Target, an addiction module toxin from Streptococcus: MRLEEYEIALARVVFHDKSGSKIRPILVIRHSDNAVFALSVTSQYQSKSVSIRQKYFRILDWVEAGLKKPSWVDTITVLKFRANTLKDLRVIGELTQRDKIRFVKFYKEAFKEKDS

Starting design, a 94-residue minibinder: NYIYEAENGKELSEEEAKKYILEMAYKQGPKDYIELLKKVKSLKVSEEIKEKVKELNYYMFIFQNGKLSLKEKEKVLDIALDLMEQIVELLEKQ

A model of the two together, with the target as the first chain:
């Protein structure tokens, strides 16, 4: 199965310290023959610091995208999934057109400003 | 801080992650433009929307066909993205 950019899927995400994992929604941002690159999607925005929240993209049309709660895309952490784990990914939706446009604008601005 | 949290993977460097994300952004702009044009063509739209579409068409033509430096390409894409967002908002209101 080939994932498409801007699709939202459920994936097993391993904690940074490898202490465990959780099933989480992810946003696909790129794919190749042997890998999918994605960003984590979360509903836990309010618990983050102000500086971290500035890199969280708000999904306006989260219902239409297949999500069950108001959700944000964490643009800080890029996840890589190898082809042999693709069957563990389950597509649940896709960003709406307006959220795709908003995401592209957000991402360009977030990295341009933060890099200086 | 960009880290890889998937099975059997390596952590991406911050620079590698930024490169992939920006490449995706530049690739997706033309796709969003085409999809938005299809939506505008399928609807009865205001004169304001028609004028903004003409302006968007101009900047997307330059973005896709112009001989631009990377900095110039970024600026043209920013203008096009602003126009696309404005068109979507106007469509929501009509």
């Amino acid at each position: 199965m080939r994932l498409e950019e801007y699709e939202i899927a459920l994936a097993r995400v391993v904690f940074h310290d490898k202490s465990g994992s959780k099933i989480r929604p992810i946003l696909v941002i790129r794919h190749s023959d042997n890998a999918v690159f994605a960003l984590s999607v979360t509903s836990q925005y309010q618990s983050k610091s102000v500086s971290i929240r500035q890199k969280y993209f708000r999904i306006l049309d989260w219902v239409e995208a297949g999500l069950k709660k108001p959700s944000w895309v964490d643009t800080i952490t890029v996840l890589k999934f190898r082809a042999n784990t693709l069957k563990d990914l389950r597509v649940i939706g896709e960003l709406t057109q307006r959220d795709k446009i908003r995401f592209v604008k957000f991402y360009k601005e977030a990295f341009k400003e933060k890099d200086s | 801080n960009y880290i890889y949290e998937a099975e059997n993977g390596k952590e991406l460097s911050e620079e590698e992650a930024k490169k992939y994300i920006l490449e995706m952004a530049y690739k997706q702009g033309p796709k969003d433009y085409i999809e938005l044009l299809k939506k505008v063509k399928s609807l009865k739209v205001s004169e304001e929307i028609k004028e903004k579409v003409k302006e968007l068409n101009y900047y997307m033509f330059i973005f896709q066909n112009g001989k631009l430096s990377l900095k110039e390409k970024e600026k043209v894409l920013d203008i096009a993205l602003d126009l696309m967002e404005q068109i979507v908002e106007l469509l929501e209101k009509q």

The site centered on a target helix spanning Gln97 to Lys112, with neighboring strands. Binder helix 3 laid Leu81 against target Val104 and Lys105, and Met84 against Ile101, while its Asp78, Asp82 and Glu85 paired with the target's lysines. Binder helix 1 reached target Tyr6, Ile29, Arg30, Tyr107 and Phe111.

All structures and changes in binding described here were computed rather than measured. Each variant was made from, and compared with, the best design so far, called the incumbent.

The modeled complex suggested that I3V with L81K loosened binding relative to the starting design. Binder Ile3, in a loop, had no lasting target contact, whereas Leu81 lay against target Val104 and Lys105. The variant could not be placed reliably. A lysine beside target Lys105 may have been unfavorable, but neither replacement was tested alone.

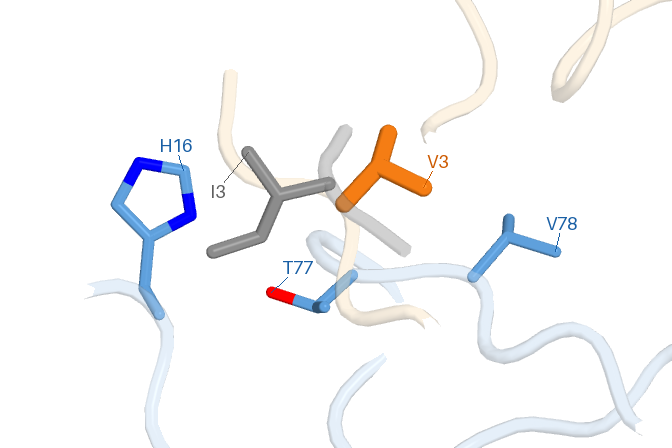
I3V near target His16, Thr77 and Val78, with the old side chain gray, the new one orange and target residues blue. Here and below, any dashes link polar atoms that lie close in one sampled model; only those that persist from model to model count as bonds in the text.

The K18A and D82P variant was predicted to bind less strongly. Binder Lys18 in helix 1 had rested on target Phe111, and Asp82 in helix 3 had formed a salt bridge with target Lys105. No dependable complex emerged. Losing either contact could have mattered, as could proline's tendency to break a helix.

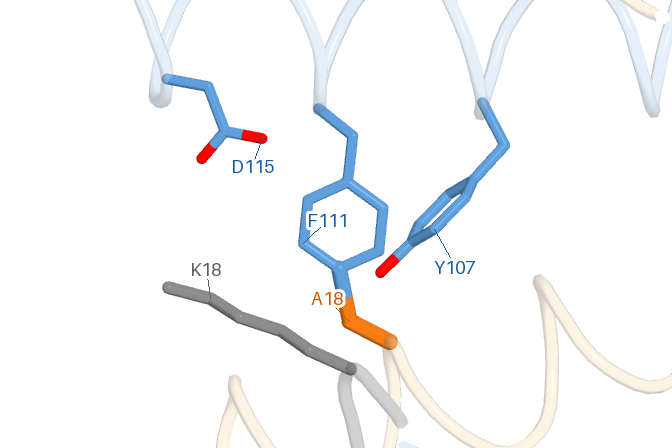
K18A with target Tyr107, Phe111 and Asp115.

For M84F, the computed call was worse. Binder Met84 had packed against target Ile101, and with phenylalanine there the binding arrangement was uncertain. A rigid ring may have fitted less easily than the flexible methionine chain.

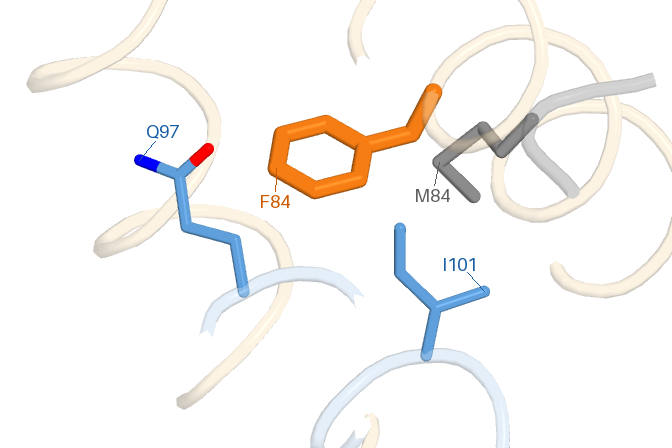
M84F with target Gln97 and Ile101.

Modeling suggested that E7F with D78Q weakened binding. Binder Glu7 was a loop residue without a regular partner, while Asp78 had bridged to target Lys108 and Lys112. The variant had no trustworthy placement, so the effect of removing that charge could not be separated from that of adding an aromatic ring to the loop.

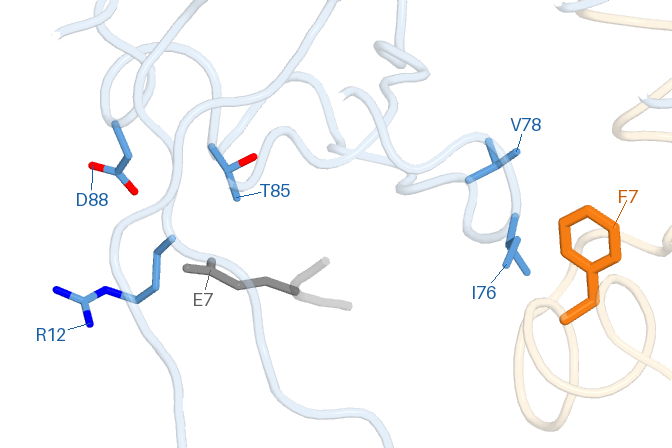
E7F, laid onto the earlier design's pose, with target Arg12, Ile76, Val78, Thr85 and Asp88.

The A25M variant was expected to bind less strongly. Binder Ala25 in helix 1 had only grazed target Val104 and Lys108. Methionine may have been too long for that space, although the model gave no reliable structure to confirm it.

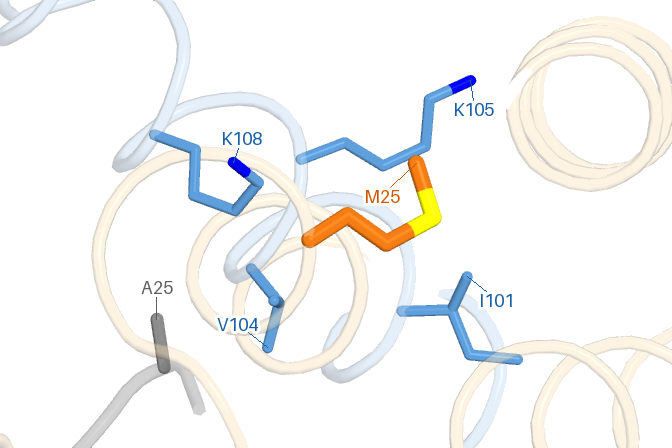
A25M, laid onto the earlier design's pose, with target Ile101, Val104, Lys105 and Lys108.

For E23Q, L77R and D78N together, the predicted call was worse, and the starting design remained the incumbent. Binder Glu23 had paired with target Arg30, Leu77 had leaned on Lys108, and Asp78 had paired with Lys108 and Lys112. The new contacts could not be established. Each replacement made the binder more positive opposite basic target residues, a plausible combined cost.

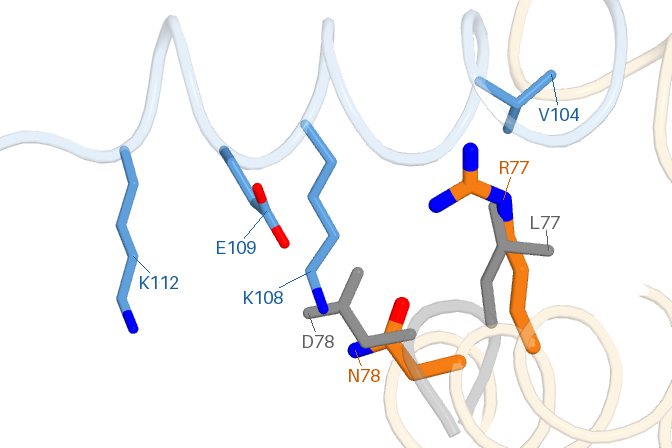
D78N and L77R with target Val104, Lys108, Glu109 and Lys112.

The modeled complex suggested that E74D tightened binding greatly, and this variant became the incumbent. Binder Glu74 in helix 3 had scarcely reached target Lys108, but Asp74 formed a salt bridge with it. The shorter side chain may have held the same charge in a more useful place. Elsewhere, binder Ala25 settled against Lys108 and Asp32 gained a hydrogen bond to target Tyr6, while binder Ala17 left target Val78.

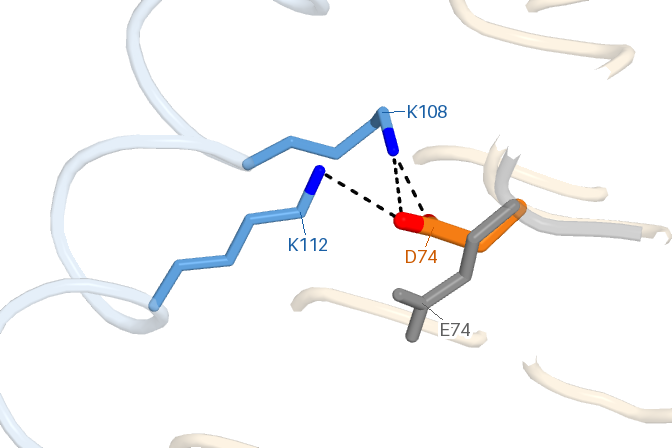
E74D with target Lys108 and Lys112.

The M24Y variant was predicted to bind about as strongly as the incumbent and was not kept. Binder Met24 in helix 1 had touched target Tyr6, Ile29 and Phe103. Tyrosine retained Ile29 and Phe103 and exchanged Tyr6 for Tyr107, apparently an even trade within a hydrophobic patch.

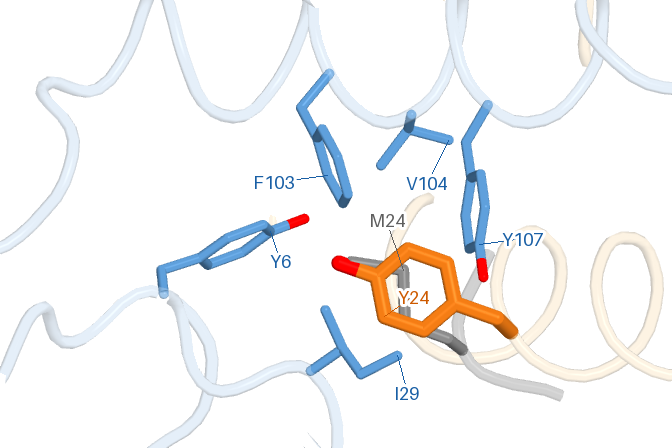
M24Y with target Tyr6, Ile29, Phe103, Val104 and Tyr107.

For M84I, the computed call was far worse. Binder Met84 had rested on target Ile101, and the variant found no convincing position on the target. Isoleucine is also hydrophobic, but it is shorter and branches near the backbone. Together with M84F, this suggested that side-chain shape mattered here.

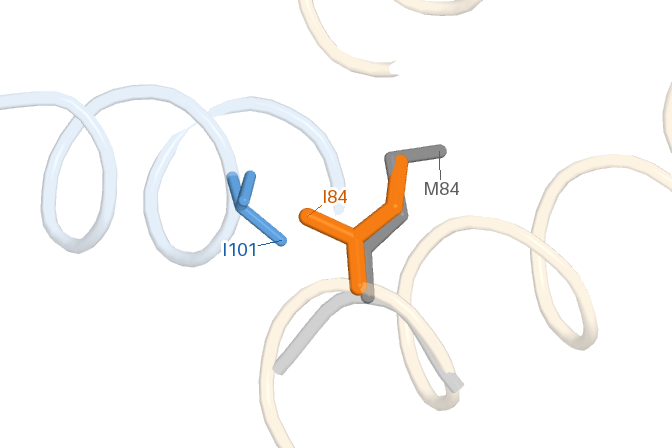
M84I, laid onto the earlier design's pose, with target Ile101.

Modeling suggested that I21S, A25V and K39R, all in helix 1, together tightened binding, and all were carried forward. Binder Ser21 kept isoleucine's contacts with target Tyr107 and Phe111 and added a hydrogen bond to Tyr107. Val25 stayed against target Lys108, and Arg39 hydrogen-bonded to target Gln97, which lysine had only brushed. Binder Glu5 also gained a salt bridge with target Arg82. The added polar contacts may have helped, but no single replacement could be credited.

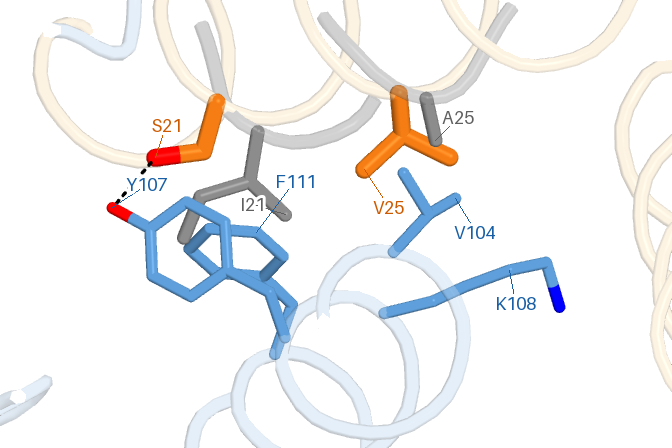
I21S and A25V with target Val104, Tyr107, Lys108 and Phe111.

The D78L variant was expected to bind about as strongly, so Asp78 stayed. The aspartate had formed salt bridges with target Lys108 and Lys112 but also sat near the like charge of Glu109. Leucine packed against Lys108 and Glu109, and the binder's loop gained backbone hydrogen bonds to target Val78 and Lys80. These gains and the relief of repulsion may have offset the lost bridges.

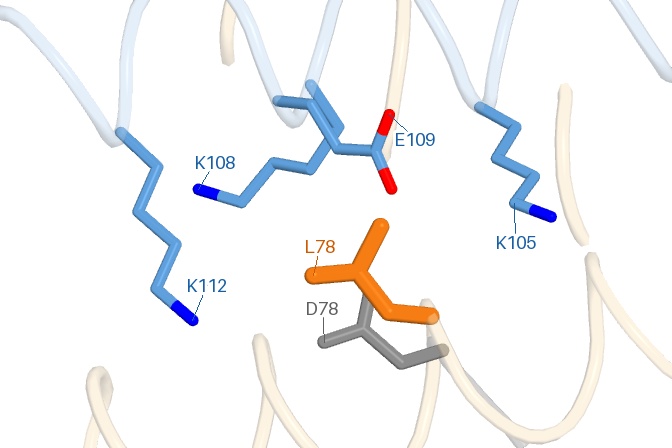
D78L with target Lys105, Lys108, Glu109 and Lys112.

For M24Y with D32N, the predicted call was better, and both entered the incumbent. Binder Tyr24 hydrogen-bonded to the backbone of target Ile29 and, compared with methionine, gave up Tyr6 while reaching Arg30 and Tyr107. Binder Asn32 preserved aspartate's hydrogen bond to target Tyr6 and packed against Ile101. Between them on helix 1, Gln28 gained hydrogen bonds to target Glu5 and Tyr6. Since M24Y alone had been neutral earlier, the gain could have come from D32N, the pairing or the changed background.

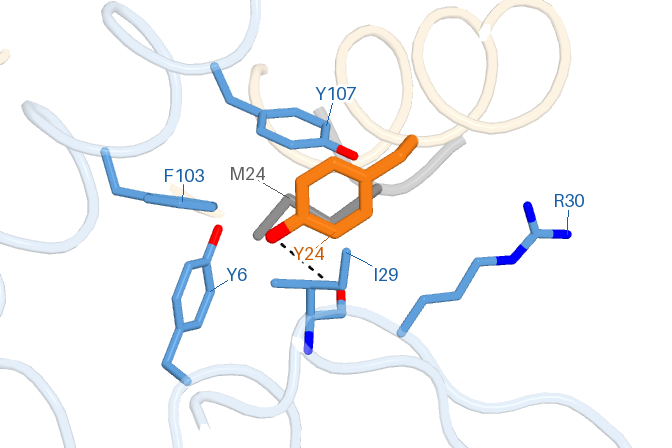
M24Y with target Tyr6, Ile29, Arg30, Phe103 and Tyr107.

The modeled complex suggested that Y4M left binding about the same, and it was not retained. Binder Tyr4, in the N-terminal loop, had touched target His16 and Thr77 and made backbone hydrogen bonds with Val78 and Lys80. Methionine met target Phe15 instead as the binder shifted, which hinted that this loop had more than one workable arrangement.

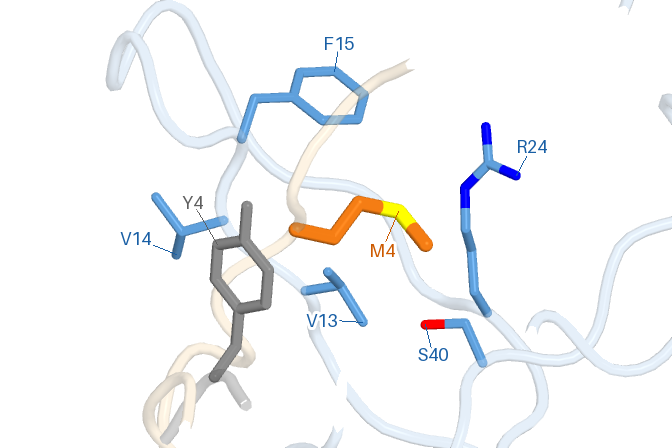
Y4M, with the old binder laid onto the new pose, near target Val13, Val14, Phe15, Arg24 and Ser40.

The L77F and M84F variant was predicted to bind less strongly. Binder Phe77 kept target Lys108 and added Val104, and Phe84 still met target Ile101. However, the binder moved and its Asn32 lost contact with Ile101. The rings may have been too bulky for this face of helix 3, in keeping with the earlier M84F result, though the part played by L77F was unresolved.

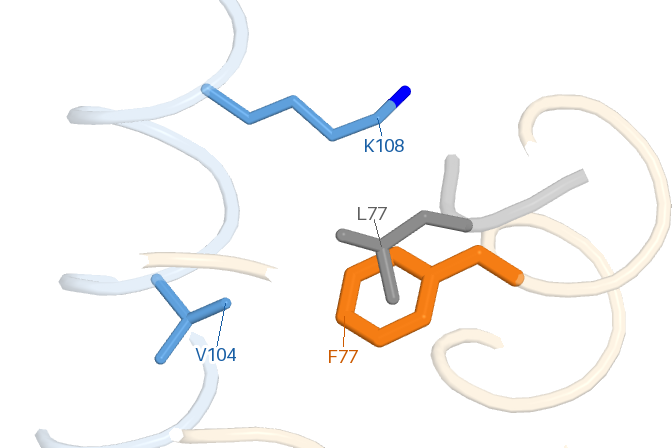
L77F with target Val104 and Lys108.

For L81V, the computed call was worse. Binder Leu81 had spanned target Val104 and Lys105, whereas valine reached only Lys105. The binder also shifted, and its Tyr24 and Gln28 lost hydrogen bonds to target Ile29 and Glu5, respectively. Leucine's longer nonpolar reach seemed to help seat helix 3.

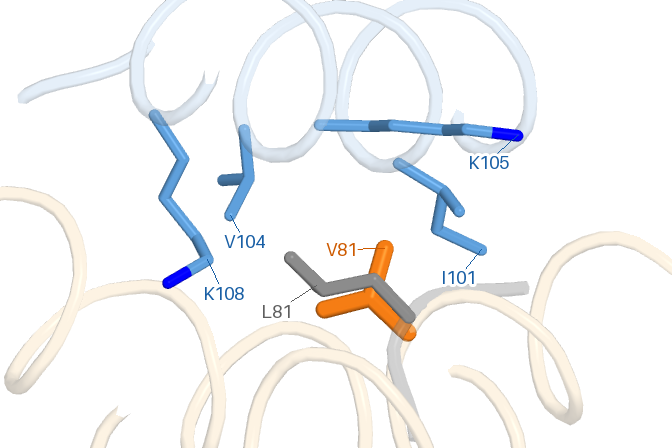
L81V with target Ile101, Val104, Lys105 and Lys108.

Modeling suggested that A6N with V25R loosened binding greatly. Binder Ala6 had made a backbone hydrogen bond with target Lys80 and touched Phe81, but asparagine held no stable contact. Arg25 kept valine's contact with target Lys108 and hydrogen-bonded to the backbone of Val104, yet brought its positive charge close to that lysine. Repulsion, the lost loop contacts or both could have been responsible.

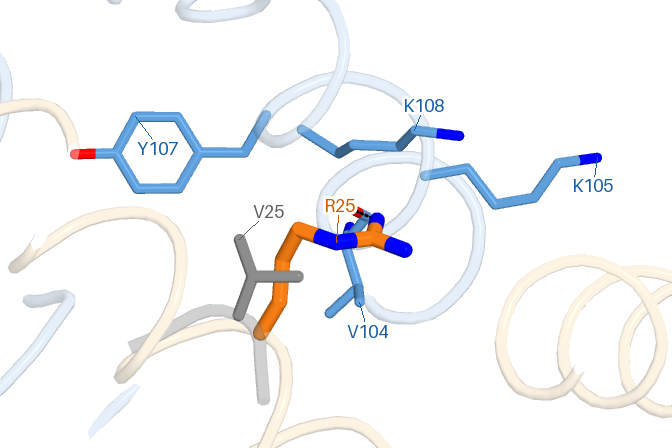
V25R with target Val104, Lys105, Tyr107 and Lys108.

The Y20L variant was expected to bind about as strongly, and the incumbent stood. Binder Tyr20 in helix 1 had lain against target Arg30, and leucine added Ile29 and Phe37. The binder shifted and its Tyr24 lost the hydrogen bond to Ile29, perhaps canceling the benefit of broader hydrophobic packing.

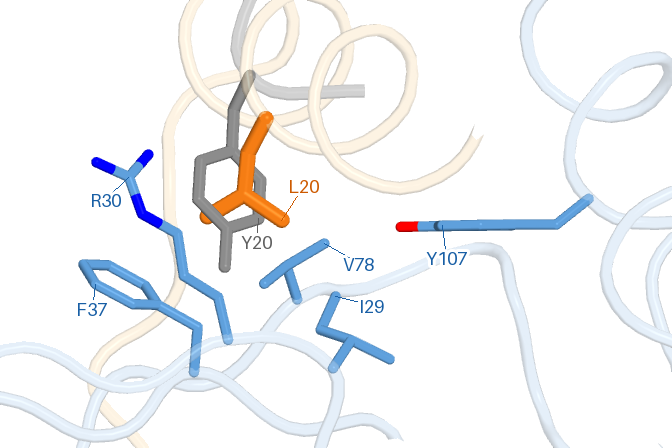
Y20L with target Ile29, Arg30, Phe37, Val78 and Tyr107.

For P30I, the predicted call was better, and the replacement was kept. Neither proline nor isoleucine at this helix 1 position had a persistent target contact, so direct contacts did not explain the gain. Removing proline may have made the helix more regular. The binder repositioned, with its Asn1 gaining hydrogen bonds to target Ile76 and Tyr107 and its Tyr2 meeting target Phe111.

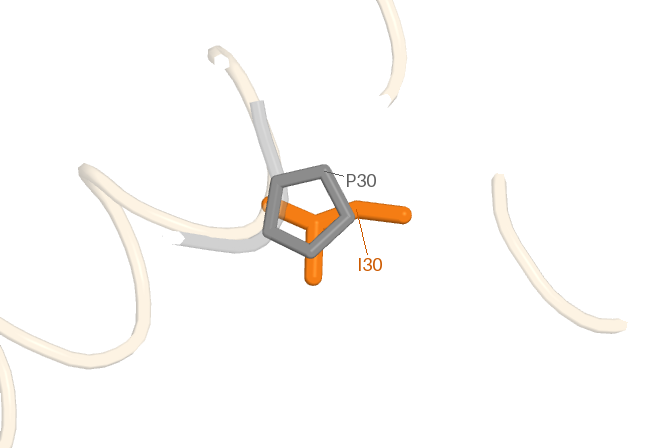
P30I, with no target residue close enough to be drawn.

The best design overall carried I21S, M24Y, A25V, P30I, D32N, K39R and E74D. It was predicted to bind far better than the starting design, and its interface was modeled with confidence.

Final sequence: NYIYEAENGKELSEEEAKKYSLEYVYKQGIKNYIELLKRVKSLKVSEEIKEKVKELNYYMFIFQNGKLSLKEKDKVLDIALDLMEQIVELLEKQ

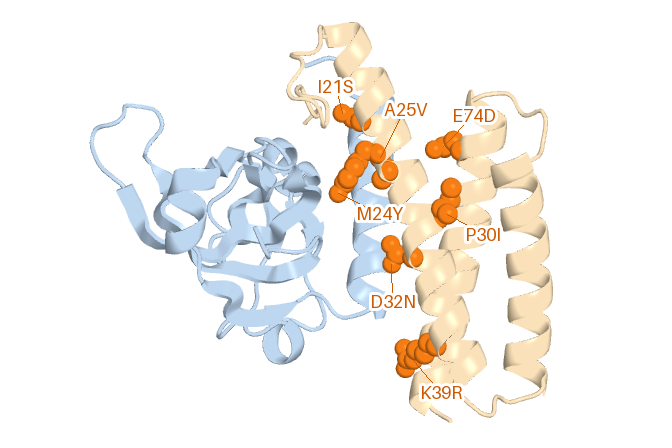
The whole final complex, with the target pale blue, the binder pale orange and side chains that differ from the start as orange spheres.

The predictions favored a binder whose helix 3 combined well-fitted nonpolar side chains with acids facing the target's lysines. That meant leucine at 81 against target Val104 and Lys105, flexible methionine at 84 against Ile101, and aspartate at 74 beside Lys108 and Lys112, the only single replacement to give a large gain. Binder Asp82 and Glu85 paired with target Lys105, while position 78 accepted leucine as well as aspartate.

On helix 1, the favored set was Ser21 and Val25 near target Phe111, with Tyr24, Gln28, Asn32 and Arg39 supplying hydrogen bonds, although the replacements among these helped only as tested in groups. Isoleucine was preferred to proline at 30. The predictions argued against phenylalanine or isoleucine at 84, valine at 81 and long side chains at 25. Less certainly, because the evidence came from combined replacements, they also disfavored proline in helix 3 and added positive charge opposite target Lys105 and Lys108.